A nanobody against an FeS cluster biogenesis protein

The starting design is a nanobody that sits across several strands of its target, an FeS cluster biogenesis domain-containing protein from unclassified Elusimicrobiota. It makes contact through its three binding loops, CDR1 to CDR3, and a little of its framework. All structures and changes in binding described here come from computation, not experiment.

Target sequence: MLNMTDAAIEKIKGFIAKQGASSSLRIFMAPGCCGPSLAMDITTKAEAGDAEMEIKKFKFFVAADAAAQLENATIDCDSEGSIMVKGLPKSGDSCGCDDGGGGDCGGGDCGCGHGH

Starting nanobody: QVQLQESGGGLVQPGGSLRLSCAASGSIDEFNYMGWYRQPPGKQREWVATIFRIMPPFYADSVKGRFAISRDNAKNTVYLQMNDLKPEDTAVYYCNARSSSRQSWGQGTQVTVSS

Here is the predicted structure of the unmutated complex.
């Protein structure tokens, strides 16, 4: 079940207010280190195939391909107010930081390289 | 139709810096995200970085800490600041902008890192 912290909701509402009162949050898939990754943005309308969801009276849209990834996910914000998603399912082998930068990828990291 | 035009590529020595620009012919706020890809010689195109309005940017591990993506909404432009360039960064760099119903690509700009 998708969760969203009160802090995240408050921060997202602040972004919506800055963008315009008719805007809404949309959750979708975007390019990331391990292929498609969950992302969020502010939009003026839903797109075809979007689901509308509501958590703690906060309504938002979710793209169809993102909905399956949100099971057991938590949307939170860090100490700087940046929005993040926690609890995402891992796909097959973990995508880790490769060793291209030596120890640049911290503990718990993985490489996107598959051993070559 | 939003068109994208890259600029700022060129020849640079290892350790050098370049800033790529991607100028849009219309508002970049119409896209869910924008980003950069690159195609090294003889290799498949690979993702480099993605920029959002409300989330921190995403970076490929190979460029994390060296490249910085940014946007200027007033100029409808996305930038890629590339520092500490290495020969393996040599590629044609492409700007991309995407929503669920629309996608735009630039023509590409060549970056060559060679002594």
């Amino acid at each position: 079940m998708l969760n969203m912290t009160d802090a995240a909701i408050e921060k997202i509402k602040g972004f919506i207010a800055k963008q315009g009162a008719s805007s809404s949050l949309r959750i979708f898939m975007a390019p990331g280190c391990c292929g498609p990754s969950l992302a969020m943005d502010i939009t003026t309308k839903a797109e075809a195939g979007d689901a509308e969801m509501e958590i703690k009276k906060f309504k938002f849209f979710v793209a169809a391909d993102a909905a399956a990834q949100l099971e057991n996910a938590t949307i939170d914000c860090d100490s700087e107010g940046s929005i993040m998603v926690k609890g995402l399912p891992k796909s097959g082998d973990s995508c880790g930081c490769d060793d291209g930068g030596g120890g640049d990828c911290g503990g718990g990291d993985c490489g996107c390289g598959h051993g070559h | 139709q939003v068109q994208l035009q890259e600029s700022g590529g060129g020849l640079v020595q290892p350790g050098g810096s370049l800033r790529l620009s991607c100028a849009a012919s219309g508002s970049i706020d119409e896209f869910n995200y924008m980003g950069w890809y690159r195609q090294p010689p003889g290799k498949q195109r690979e993702w480099v970085a993605t920029i959002f309005r409300i989330m921190p940017p995403f970076y490929a591990d190979s460029v994390k800490g060296r490249f910085a993506i940014s946007r200027d909404n007033a100029k409808n432009t996305v930038y890629l600041q590339m520092n500490d360039l290495k020969p393996e960064d040599t590629a044609v760099y492409y700007c991309n902008a995407r929503s669920s119903s629309r996608q735009s690509w630039g023509q590409g700009t060549q970056v060559t890192v060679s002594s």

Numbering runs sequentially along each chain and follows no antibody scheme. Residues belong to the nanobody unless identified as the target's. Each trial modifies the parent, the best design so far, and is compared with it.

Trial 1 makes the replacements Tyr33Phe + Phe58Met. Tyr33 in CDR1 rests against target Phe28, Ala30 and Pro31, while Phe58 in CDR2 grazes target Pro31, Gly32, Ser37 and Leu38. The variant ranks worse and cannot be placed reliably on the target. The lost hydroxyl at 33 or the lost ring at 58 could be responsible.

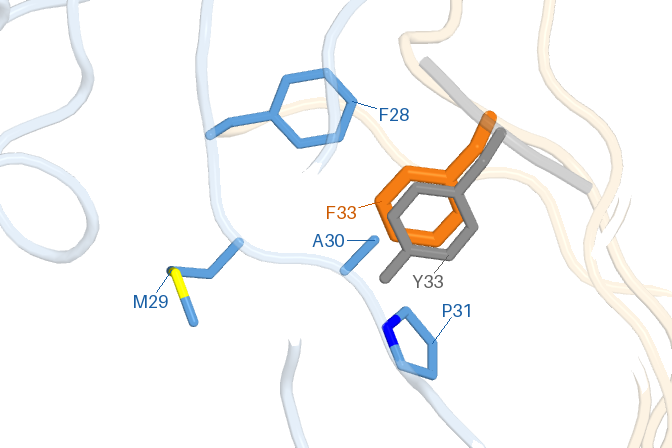
Tyr33Phe near target Phe28, Ala30 and Pro31, with the old side chain gray, the new one orange and target residues blue. Dashes in these pictures mark polar contacts in a single prediction; the description keeps to bonds found in a majority of the models.

Trial 2 combines Phe52Leu + Phe58Leu. Phe52 in CDR2 lies on target Phe28, Ala30 and Ala39, and Phe58 has only its glancing contacts. This pair underperforms in silico, with no dependable binding geometry. Leucine may cover the small target alanines less well than a flat ring, although the two replacements cannot be separated.

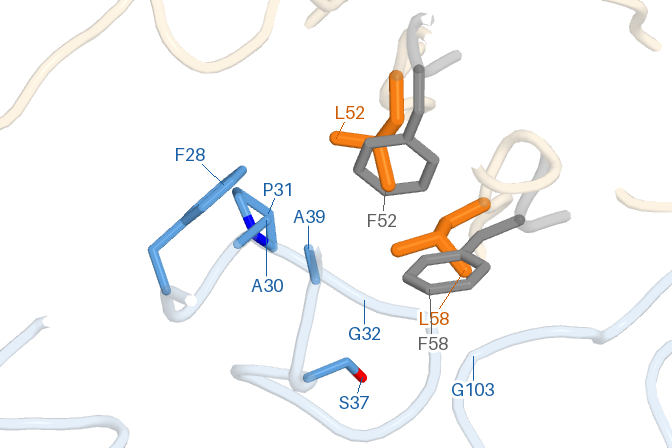
Phe52Leu + Phe58Leu near target Phe28, Ala30, Pro31 and Ala39.

Trial 3, Phe52Tyr, adds a hydroxyl to the ring that meets target Phe28, Ala30 and Ala39. It ranks far worse, and its placement is uncertain. That nonpolar patch probably offers the hydroxyl neither room nor a hydrogen-bond partner.

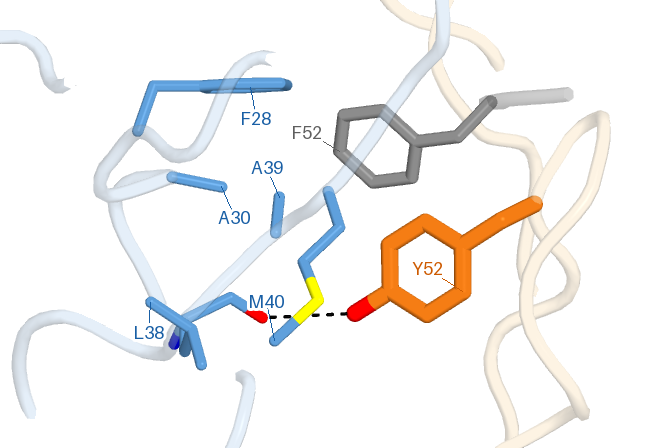
Phe52Tyr beside target Phe28, Ala30 and Ala39.

Trial 4 is Pro56Ala + Ser100Gly. Pro56 in CDR2 contacts target Ser82, and Ser100 in CDR3 hydrogen-bonds to target Glu47 through both backbone and side chain. The variant outperforms the parent in silico, so both replacements are carried forward. Ala56 has no stable contact and Gly100 only brushes target Glu47, but Ser99 now hydrogen-bonds to that glutamate, and the Arg53 backbone bonds to target Asp41. Both replacements allow more backbone freedom, which may let their neighbors settle into place, though neither can be credited alone.

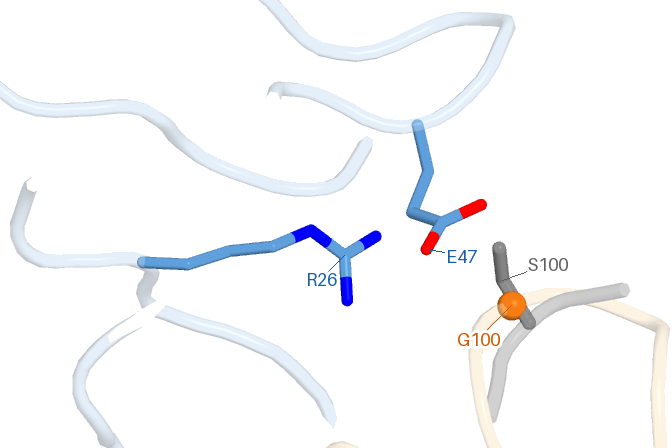
Ser100Gly near target Arg26 and Glu47.

In trial 5, Phe52Ser removes the ring from target Phe28, Ala30 and Ala39. The result ranks far worse than the new parent, and no trustworthy arrangement emerges. A small, polar serine would presumably leave the hydrophobic patch uncovered.

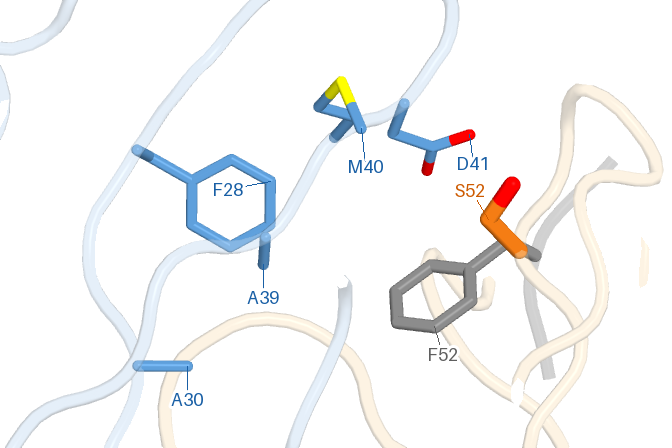
Phe52Ser with target Phe28, Ala30 and Ala39.

Trial 6 introduces Ile54Asn in CDR2, where isoleucine nestles among target Phe15, Met40, Asp41 and Ile42. It underperforms by a wide margin in silico and has no reliable fit. Asparagine is similar in size but polar, and burying its amide among mostly greasy side chains is likely to be costly.

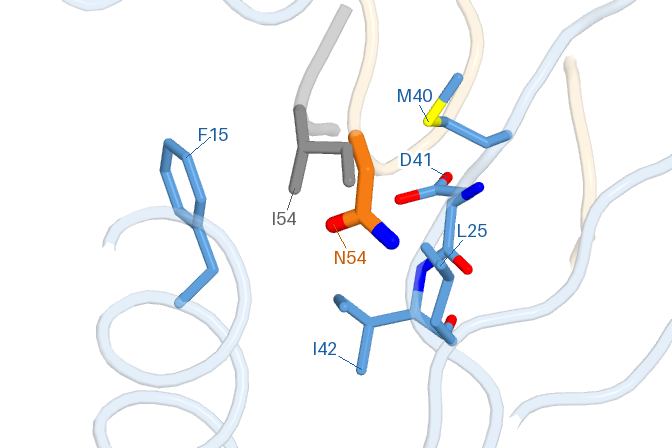
Ile54Asn laid onto the parent's pose, near target Phe15, Met40 and Ile42.

Trial 7, Thr50Tyr, enlarges a CDR2 residue that only skims target Pro31 in this parent. The ranking is essentially unchanged, and the replacement is not kept. Tyr50 leans on that proline and the nanobody shifts: Ile54 and Met55 reach target Ile83, while framework Trp47 loses target Cys33. These gains and losses may cancel.

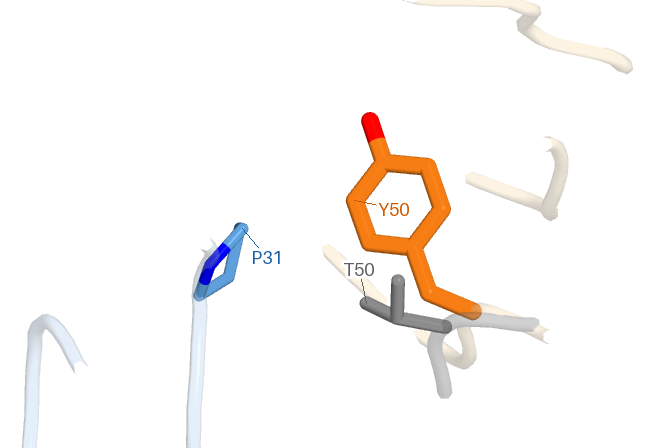
Thr50Tyr beside target Pro31.

Trial 8 pairs Ile54Tyr + Ser99Arg. Ile54 occupies the site around target Phe15, Met40 and Ile42, and Ser99 hydrogen-bonds to target Glu47. This design ranks far worse, with its position unresolved. Arginine could in principle pair with the glutamate, so crowding by tyrosine is a plausible cause, but either replacement may contribute.

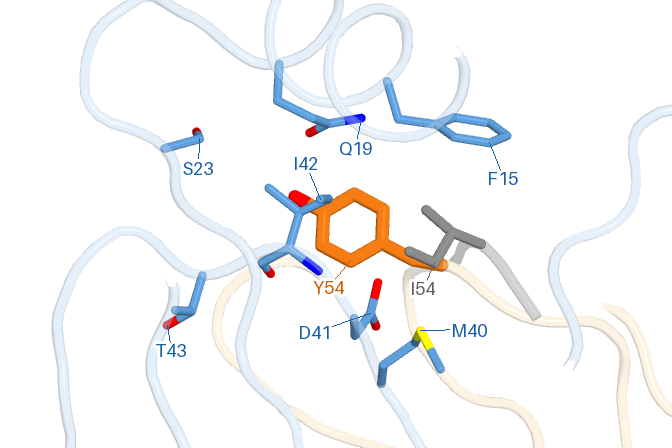
Ile54Tyr laid onto the parent's pose, near target Phe15, Met40 and Ile42.

Trial 9 tests Arg53Phe. This CDR2 arginine forms a salt bridge with target Asp41 and a hydrogen bond to the backbone of target Ile42. The variant ranks about level, so the parent stays. Phe53 gives up both interactions but still lies against target Asp41 and keeps its own backbone bond to it. The nanobody also shifts, giving Ile54 a backbone hydrogen bond with target Ile83, which may compensate.

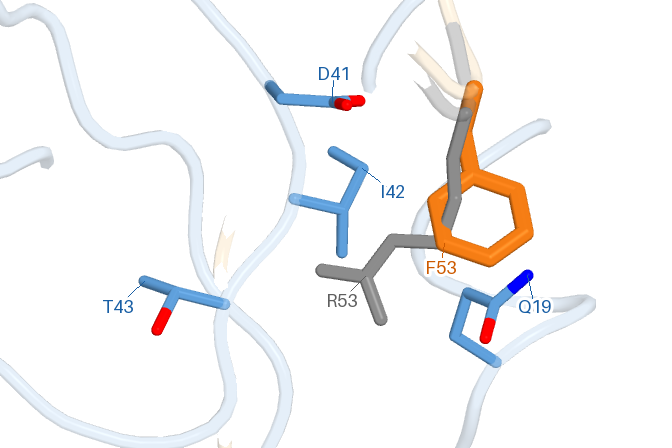
Arg53Phe near target Gln19, Asp41 and Ile42.

Trial 10, Glu30Asp + Met34Leu, alters two CDR1 residues that lack any lasting target contact. It performs much like the parent in silico and is set aside. Although the nanobody moves, Asp30 only grazes target Thr44 and Leu34 remains out of contact, consistent with conservative changes at the margin of the interface.

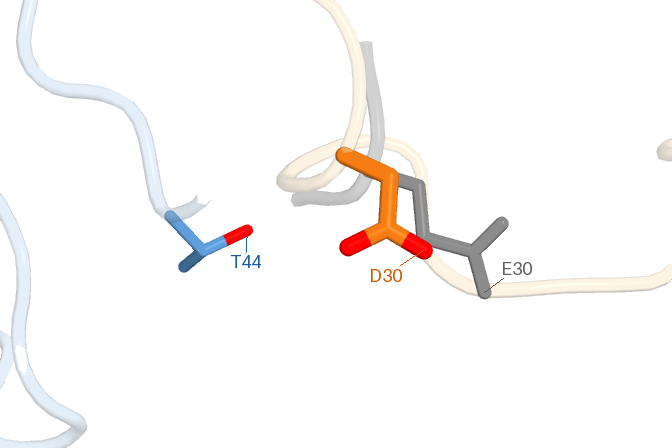
Glu30Asp near target Thr44.

Trial 11 makes Ile54Phe alone, at the position facing target Phe15, Met40, Asp41 and Ile42. It ranks far worse and yields no credible docking. Since phenylalanine is also hydrophobic, the site appears to select for shape as well as nonpolar character.

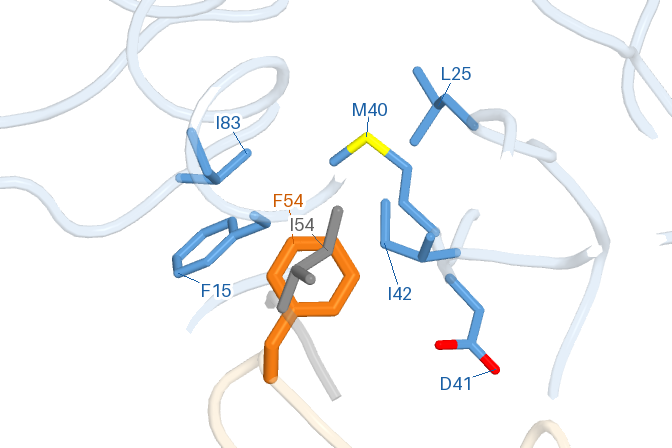
Ile54Phe among target Phe15, Met40, Ile42 and Ile83.

Trial 12 repeats Phe52Tyr on the current parent, where the ring still covers target Phe28, Ala30 and Ala39. Again it underperforms heavily in silico, without a well-defined placement. The changes at 56 and 100 apparently do nothing to accommodate the hydroxyl.

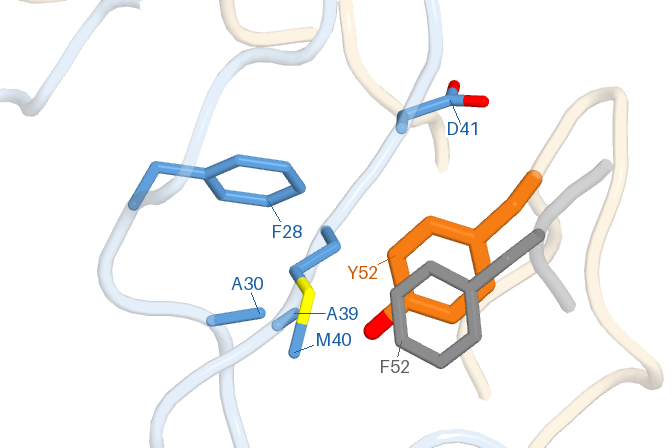
Phe52Tyr near target Phe28, Ala30, Ala39 and Asp41.

Trial 13 is Phe58Arg, replacing a ring that in this parent rests on target Ala39. The variant ranks far better and becomes the parent. Arg58 hydrogen-bonds to target Ser37 and to the backbone of target Ala30, Pro31 and Leu38. Arginine's long side chain ends in a fan of hydrogen-bond donors, which likely suits these backbone oxygens in a way that phenylalanine, leucine and methionine cannot. The nanobody also shifts, bringing Ile54 and Met55 against target Ile83, with a backbone bond from Ile54. Similar contacts arise in trials 7 and 9 without a net gain, which points to the arginine's own bonds as the main benefit.

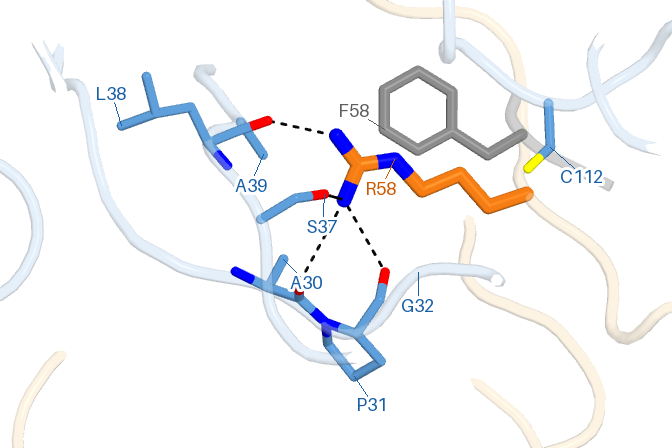
Phe58Arg with target Ala30, Pro31, Ser37 and Leu38.

Trial 14 combines Arg53Tyr + Gly100His. Arg53 now bonds to target Gln19 as well as Asp41 and Ile42, while Gly100 lightly touches target Arg26 and Glu47. The pair ranks far worse. His100 settles against target Glu47, but Tyr53 holds no steady contact, and Arg58 loses its bond to target Ala30. Losing the Arg53 network may be the cause, yet an earlier parent tolerates phenylalanine there, so histidine may share the blame.

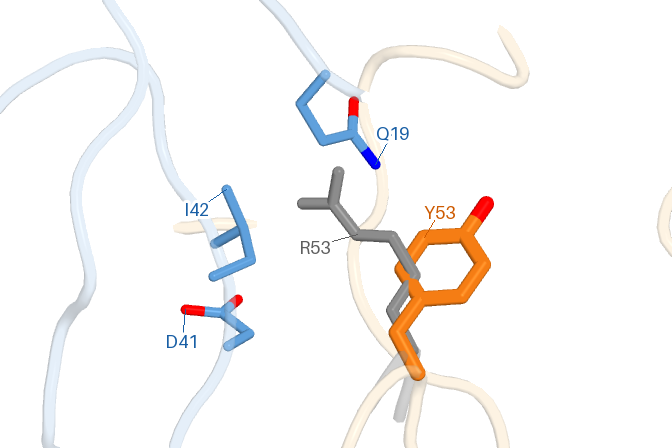
Arg53Tyr near target Gln19, Asp41 and Ile42.

Trial 15, Pro57Gly, changes a CDR2 residue with no persistent target contact. The ranking hardly moves, and proline stays. Glycine makes no stable contact either, suggesting that the interface depends little on this side chain.

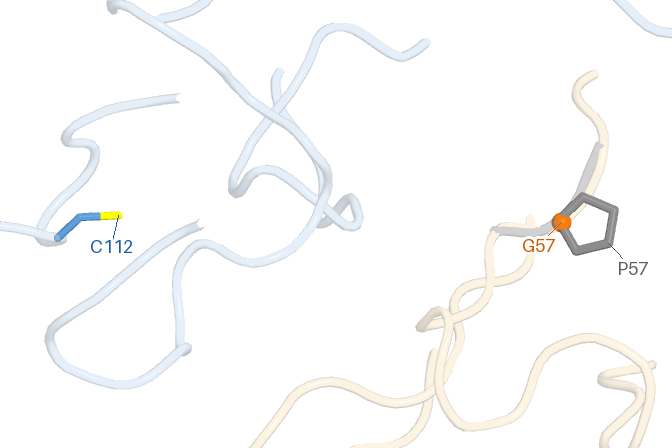
Pro57Gly with target Cys112.

Trial 16 makes Ile54Leu + Met55Tyr. Ile54 contacts target Phe15, Met40, Asp41, Ile42 and Ile83, and Met55 lies along target Ala39, Met40 and Ile83. In silico, the variant greatly underperforms the parent. In a shifted complex, Leu54 retains only target Phe15. Tyr55 bonds to the backbone of target Met40 but loses target Ile83, and Arg53 loses hydrogen bonds to target Gln19 and Asp41. New contacts from Asn32 and Ser99 seem not to offset the disturbed CDR2 fit, which either replacement could cause.

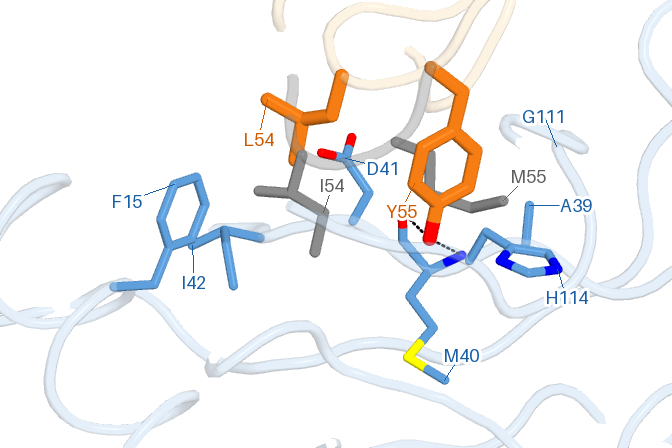
Ile54Leu + Met55Tyr near target Phe15, Ala39, Met40 and Ile42.

Trial 17, Ile54Phe + Arg58Met, replaces the isoleucine beside target Phe15 and Ile83 and the arginine bonded to target Ala30, Pro31, Ser37 and Leu38. It ranks far worse, and no reliable complex is predicted. Phenylalanine at 54 already ranks poorly alone, and methionine cannot supply arginine's hydrogen bonds, so both probably contribute.

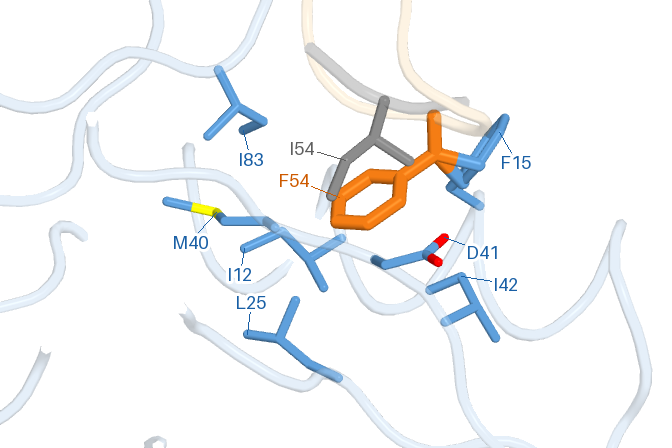
Ile54Phe near target Phe15, Leu25, Met40 and Ile83.

The best design overall is that of trial 13, carrying Pro56Ala + Phe58Arg + Ser100Gly. It ranks far better than the start, and its interface is predicted with moderate confidence.

Final nanobody: QVQLQESGGGLVQPGGSLRLSCAASGSIDEFNYMGWYRQPPGKQREWVATIFRIMAPRYADSVKGRFAISRDNAKNTVYLQMNDLKPEDTAVYYCNARSGSRQSWGQGTQVTVSS

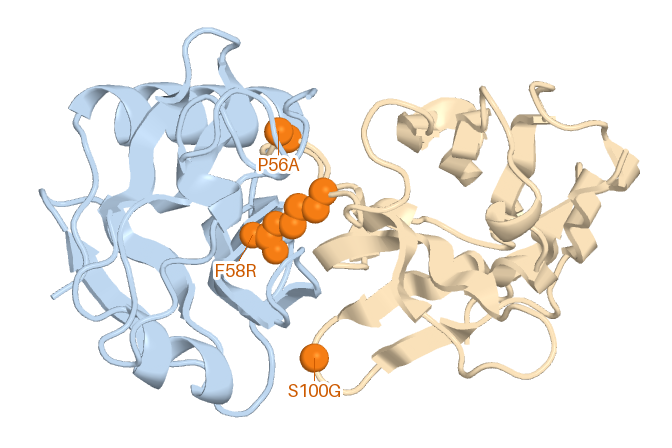
The final complex, with the target pale blue, the nanobody pale orange and side chains that differ from the start as orange spheres.

Against this target, the predictions favor an interface centered on CDR2. They prefer phenylalanine at 52 over target Phe28, Ala30 and Ala39, isoleucine at 54 among target Phe15, Met40, Ile42 and Ile83, and arginine at 58 donating hydrogen bonds to target Ser37 and nearby backbone. Arg53 pairs with target Asp41, though phenylalanine substitutes in one setting, and Met55 extends the nonpolar contact. Around this core, the model places Asn32, Tyr33 and Trp47 along target Arg26 to Cys33, and Ser99 and Arg102 at target Glu47, although no trial isolates their contributions. Small residues at 56 and 100 are favored as a pair, while the replacements tried at 30, 34, 50 and 57 make little difference. The changes to avoid, by these predictions, are adding a hydroxyl or removing the ring at 52, and putting a polar or aromatic side chain at 54.